Mutating a nanobody against a polyhydroxyalkanoic acid system protein

The target was a polyhydroxyalkanoic acid system protein from Pseudomonadota: MSNIHINYPMPCSLEQSKEVIQELLNDLAEKYYIHHHAIGENHYQLKGSGIKGEVKLDHQELIVTAQLNLMMMAFKPIIEKEIHNQLDKSFAHLS

The starting nanobody, numbered sequentially, was: QVQLQESGGGLVQAGGSLRLSCAASGNPNALALAGWYRQAPGKEREFVAAITYSGNTNYADSVKGRFTISRDNAKNTVYLQMNSLKPEDTAVYYCASAPFTYWGQGTQVTVSS

Predicted starting complex, target first:
Amino acid sequence: MSNIHINYPMPCSLEQSKEVIQELLNDLAEKYYIHHHAIGENHYQLKGSGIKGEVKLDHQELIVTAQLNLMMMAFKPIIEKEIHNQLDKSFAHLS
Amino acid sequence: QVQLQESGGGLVQAGGSLRLSCAASGNPNALALAGWYRQAPGKEREFVAAITYSGNTNYADSVKGRFTISRDNAKNTVYLQMNSLKPEDTAVYYCASAPFTYWGQGTQVTVSS
């Protein structure tokens, strides 16, 4: 069972959804050194120190899942908030 | 190689205040997810407070309203302001760099009644 599980609705075009995904992936890499690589269409595996997970687009919904080690578990609420904030920011730019 | 240096601990009377500092070197993103933990003698290390690069925070229930975590990204430093200190807050306080899983050496905080 993943420690983090975020479902974020994306009522927007596929092109816009790809932009939001890329902005999230870039932010995670730049700020947190969480690397990503594609494992399918709009489906990415995430890996960093103390964290591993996935980002994918499924039926107009962005799904972010992650497993955290013991140290990172104390940061779970703020990691979730950071992901939501980045998605909100990216989505606001679409409107 | 990330290095974390804590400072600011000491002896203080109950009701007093201390400010702890954690300066990081070796990587500008070392404190992107940073926190404070503490360990009293004979007890397990426990979470105190955490902060992200953007300033989002989380606190243990036992310190909410008394402790404030903050950061200065230009100095690559995270702070813990501890107010209304209680004897129960006596512990070695550790800075932690969550993305790189590093711990500082610890700084002793002793609160006398």

All structures and effects on binding here are computed estimates, untested by experiment.

With the starting nanobody as our reference, we began with L33V and S97I. L33 in CDR1 rested against the target's Y32, F75 and I79, while S97 in CDR3 grazed target M71. The substitutions reduced predicted affinity. No reliable pose emerged, though valine may have been too short to fill leucine's place.

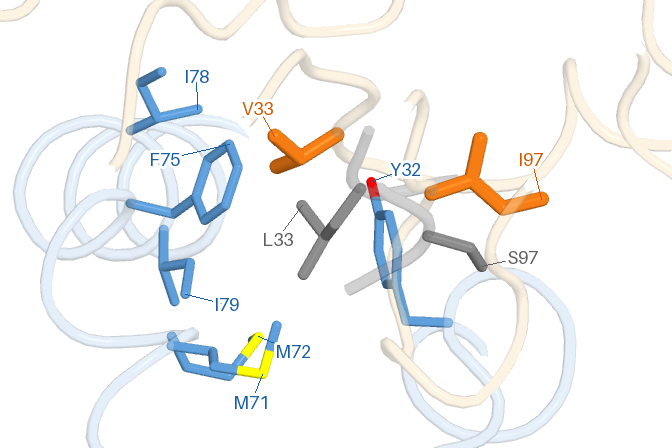
L33V and S97I near target Y32, M71, F75 and I79, with old side chains gray, new ones orange and target residues blue. The close-ups each come from a single predicted structure, whose polar contacts are dashed; the text follows the consensus of the predictions, so the two can differ.

The next design combined A32G and L33S, at neighboring residues that both touched target Y32. The pair was predicted to be unfavorable for binding. The complex could not be modeled with confidence, but both mutations removed nonpolar surface, which plausibly mattered beside an aromatic ring.

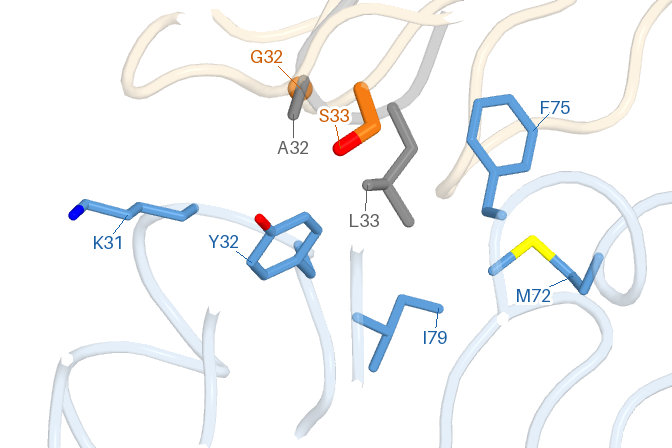
A32G and L33S near target Y32, F75 and I79.

A98L enlarged a CDR3 alanine that sat against target F75. The variant showed essentially unchanged predicted binding and was not kept. Leucine reached target M72 as well, but the nanobody's T101 lost contact with target M71, so gain and loss may have canceled.

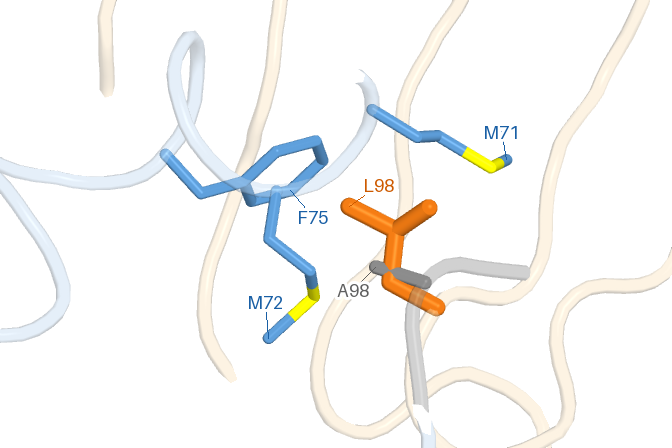
A98L with target M71, M72 and F75.

Then came G35R in CDR1 and I51V in CDR2, where the original residues only brushed the target's F75 and I78, respectively. Predicted affinity turned out far lower, and the pose was uncertain. A long, charged arginine might fit poorly in a glycine's space beside a hydrophobic surface, although I51V could have contributed.

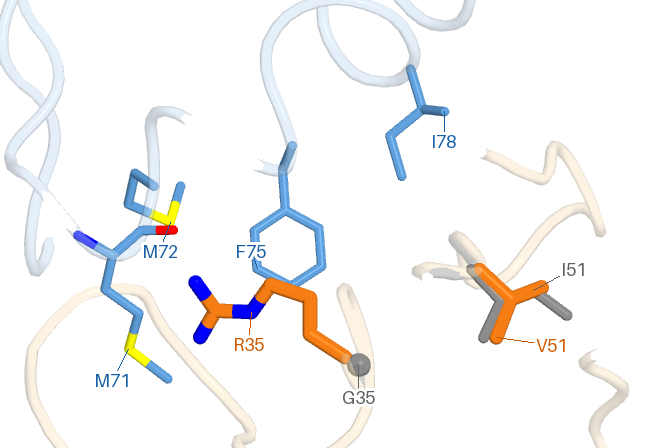
G35R and I51V, laid onto the reference pose, near target F75 and I78.

A50I and T52W both changed CDR2. A50 lay against target F75, while T52 touched target I78 and hydrogen-bonded to target E82. The variant's predicted affinity decreased. With no dependable pose to inspect, we could only suspect that the larger side chains crowded the target helix.

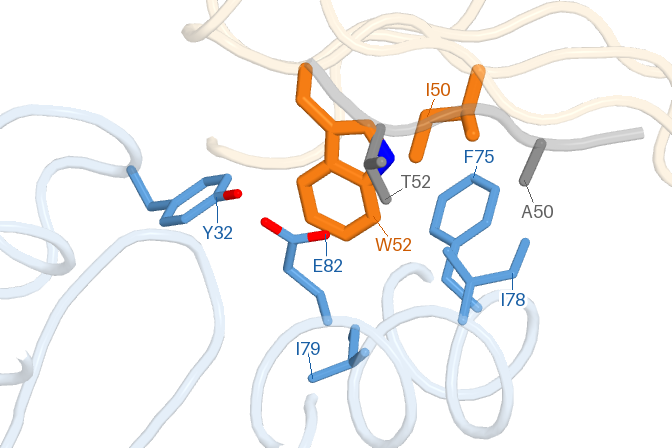
A50I and T52W near target F75, I78 and E82.

T52Y replaced that same threonine, alongside F100V at a CDR3 residue resting on target Y33. Placed in the reference, they shifted predicted binding unfavorably, again without a credible pose. A ring at position 52 may have been too bulky, but its effect could not be separated from the loss of F100.

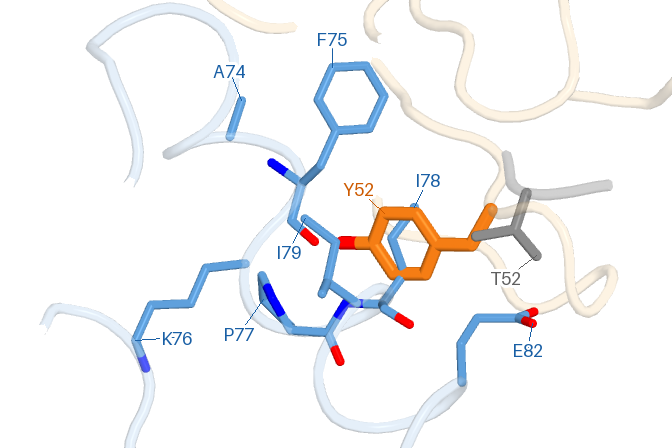
T52Y, laid onto the reference pose, near target I78, I79 and E82.

L33Q, alone, altered the leucine nestled among the target's Y32, F75 and I79. The substitution reduced predicted affinity. The placement of the nanobody was uncertain, but a polar amide would probably be a poor match for those largely nonpolar neighbors.

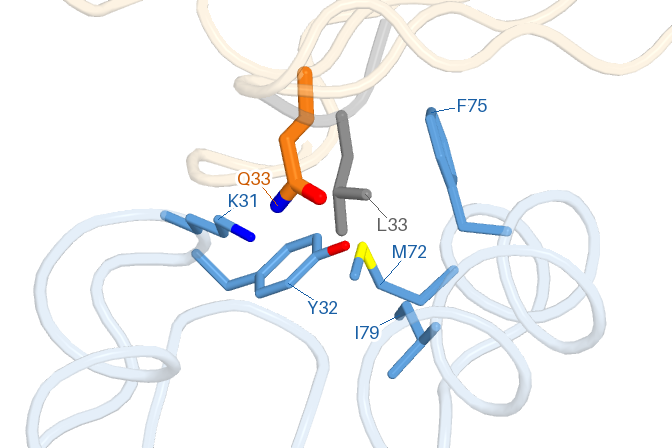
L33Q near target Y32, F75 and I79.

T52M returned to the threonine beside the target's I78 and E82. It was roughly neutral for predicted binding, and the reference stayed. Methionine kept both neighbors and reached target Y32 but gave up the hydrogen bond. Extra packing from a flexible chain apparently made up for that bond.

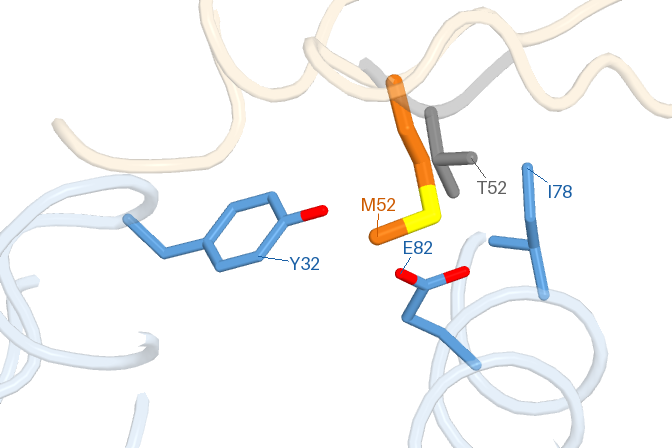
T52M with target Y32, I78 and E82.

L33W put a large aromatic where leucine met the target's Y32, F75 and I79. The variant showed reduced predicted binding and had no trustworthy pose. Taken with the valine, serine and glutamine designs, this suggested that the site needed leucine's size and shape as well as its hydrophobicity.

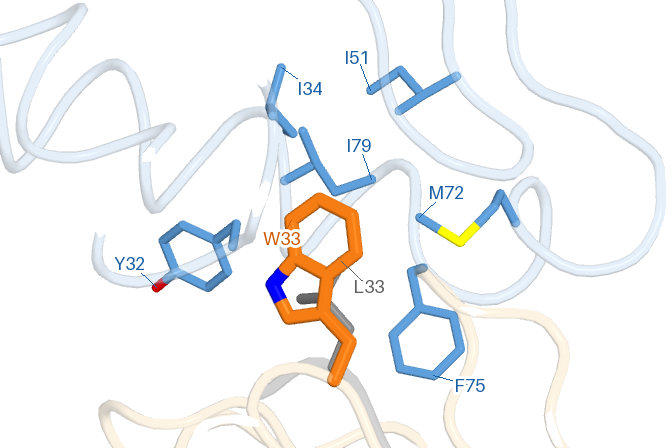
L33W near target Y32, M72, F75 and I79.

N56R and F100R came next. N56 in CDR2 touched target K81 and hydrogen-bonded to target E82, while F100 lay on target Y33. Predicted affinity following these mutations was lower. An arginine might have paired with E82 or been repelled by K81, but the pose was too uncertain to explain the result.

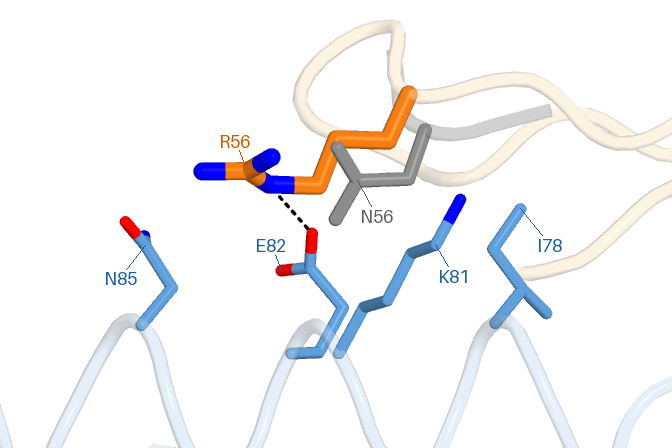
N56R near target K81, E82 and N85.

N27F and F100I changed residues that both touched target Y33, with N27 in CDR1 also hydrogen-bonding to it. Predicted affinity was about maintained, and neither mutation was carried forward. Both new side chains still met Y33, and the nanobody's P28 backbone took up a hydrogen bond to it, perhaps compensating for the one lost.

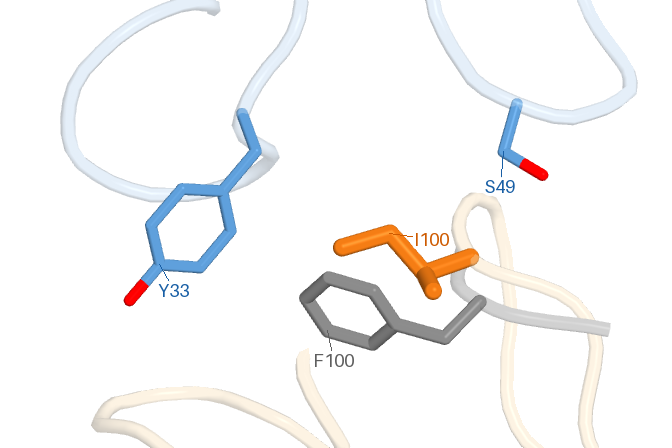
F100I with target Y33 and S49.

P99M replaced a CDR3 proline whose backbone hydrogen-bonded to target S49. It shifted predicted binding favorably, and this design became the reference. Methionine made only light contact with the target's Y32, S49, G50 and M72, but its surroundings changed. The nanobody's T101 switched its hydrogen bond from target S49 to N69, A98 met target M71, and S54 bonded to target K31, while N27 and F100 loosened their hold on target Y33. Removing the rigid proline may have let the loop settle better.

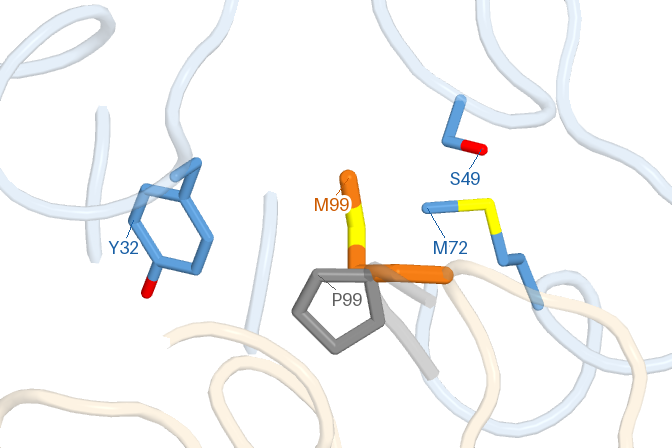
P99M with target Y32, S49 and M72.

On that background we tried T57P in CDR2 and S97R, at residues just skimming the target's I78 and M71, respectively. The substitutions sharply reduced predicted affinity and left no convincing pose. Proline could have distorted the backbone, or arginine could have been hard to accommodate at the base of CDR3.

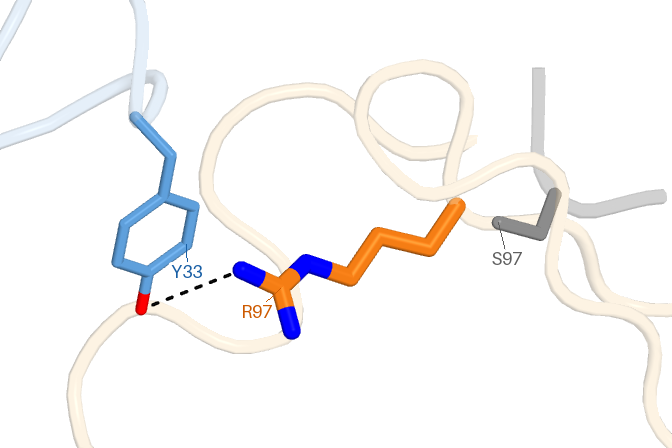
S97R with target Y33.

N29F and T101E followed. N29 in CDR1 lay against target Y33, and T101 hydrogen-bonded to target N69. The pair was favorable for predicted binding and joined the reference. F29 spread across the target's K31, Y32 and Y33, and E101 leaned on its N69 and M71. The nanobody's L33 and M99 also packed against target M72. Broader packing was a likely reason, though neither mutation was tested alone.

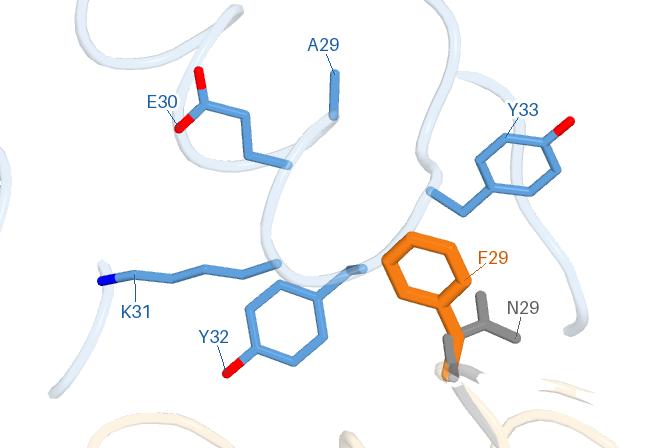
N29F with target K31, Y32 and Y33.

Next were S54D and F100L. S54 in CDR2 hydrogen-bonded to the target's K31 and E82, and F100 now rested on target S49. The variant showed improved predicted binding, so both mutations were kept. D54 formed a salt bridge with K31, which may have outweighed the like charge of nearby E82. L100 hardly touched S49, though an indirect contribution remained possible.

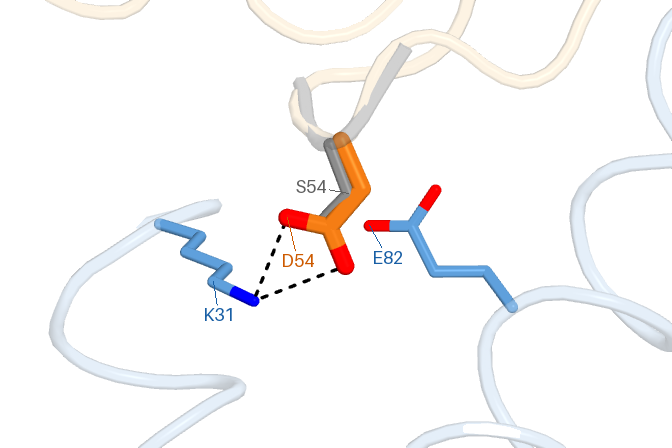
S54D with target K31 and E82.

F29W and S97H changed the ring covering the target's K31, Y32 and Y33 and the serine at the edge of target M71. Predicted affinity turned out much lower. Tryptophan retained only Y33, and histidine still only grazed M71. The nanobody's Y53 and A98 also lost backbone hydrogen bonds to target Y32 and N69, respectively, suggesting that one or both larger residues disturbed the fit.

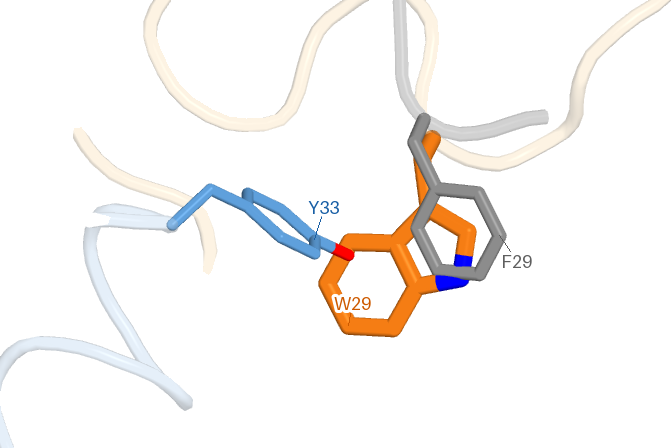
F29W with target Y33, the old binder laid onto the new pose.

D54A removed the carboxylate that paired with target K31 and sat near target E82. The variant's predicted affinity decreased. Alanine touched only E82, and this single mutation supported the idea that the salt bridge was worth more than the repulsion cost.

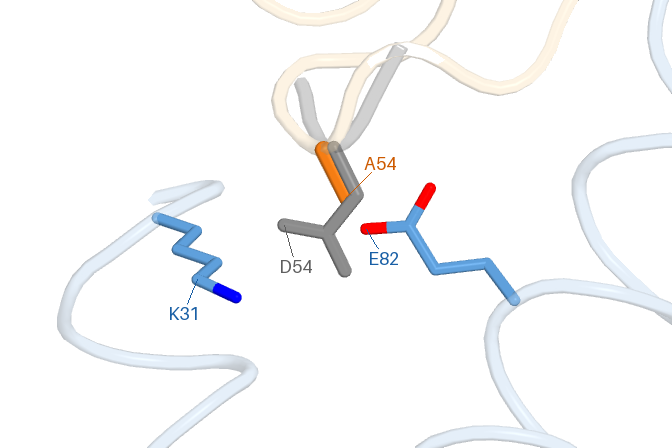
D54A with target K31 and E82.

N58K was combined with L100R. N58 in CDR2 hydrogen-bonded to the backbone of target A74 and touched target I78, while L100 brushed target S49. Placed in the reference, the pair shifted predicted binding very unfavorably. K58 lay along the target's A74, P77 and I78 without the hydrogen bond. R100 reached target Y33, while the nanobody's F29 slipped off Y32 and Y33, so either mutation could have done the damage.

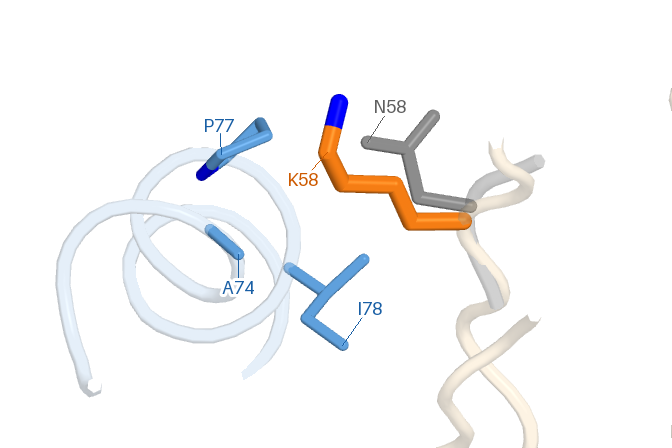
N58K with target A74, P77 and I78.

N58E changed that same asparagine, with its bond to target A74, on its own. The substitution reduced predicted affinity. Glutamate kept only the contact with target I78, and the nanobody's L33 lost touch with target Y32. Both replacements had forfeited the backbone bond, which suggested that the short, neutral amide suited this spot.

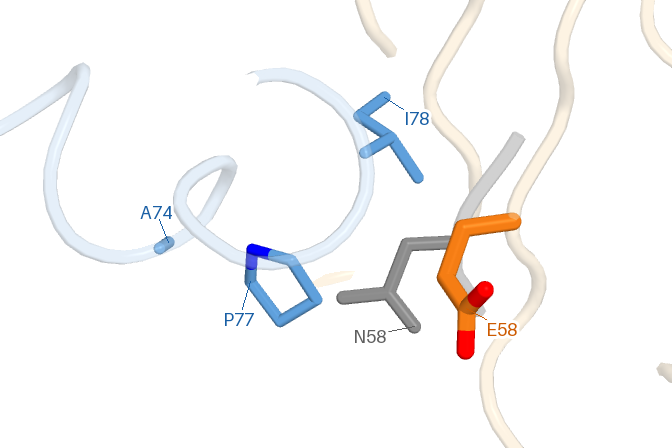
N58E with target A74, P77 and I78.

The best design therefore carried N29F, S54D, P99M, F100L and T101E. It had a confidently modeled interface and was predicted to bind far better than the start.

Its sequence was: QVQLQESGGGLVQAGGSLRLSCAASGNPFALALAGWYRQAPGKEREFVAAITYDGNTNYADSVKGRFTISRDNAKNTVYLQMNSLKPEDTAVYYCASAMLEYWGQGTQVTVSS

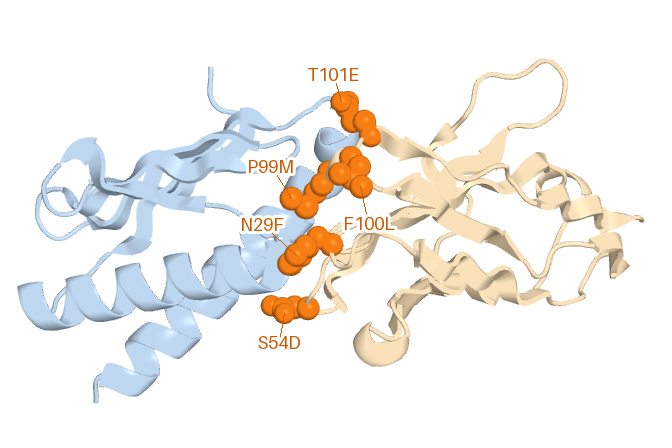
The whole final complex, with the target pale blue, the nanobody pale orange and side chains that differ from the start as orange spheres.

So what did this target want? The predictions favored a closely fitted nonpolar center, with the nanobody's L33 against target Y32, M72, F75 and I79. Small alanines at binder positions 32, 50 and 98 lay around it, though 98 tolerated leucine, and framework F47 and W103 covered target A74 and M71. The favored design added phenylalanine at 29 across target K31 to Y33, flexible methionine at 99, and glutamate at 101 beside target N69 and M71. Position 100 contributed little direct contact.

At the polar edge, the predictions favored aspartate at 54 for target K31 and asparagine at 58 for the target's A74 backbone. The nanobody's T52 and N56 supplied hydrogen bonds to target E82, although methionine served about as well at 52.

They argued against polar or oversized residues at 33, losing the charge at 54 and adding one at 58. Less certainly, because these mutations came in pairs, they disfavored shrinking 33, tryptophan at 29, aromatics at 52, larger residues at 35, 50 or 97, proline at 57, and arginine at 56 or 100.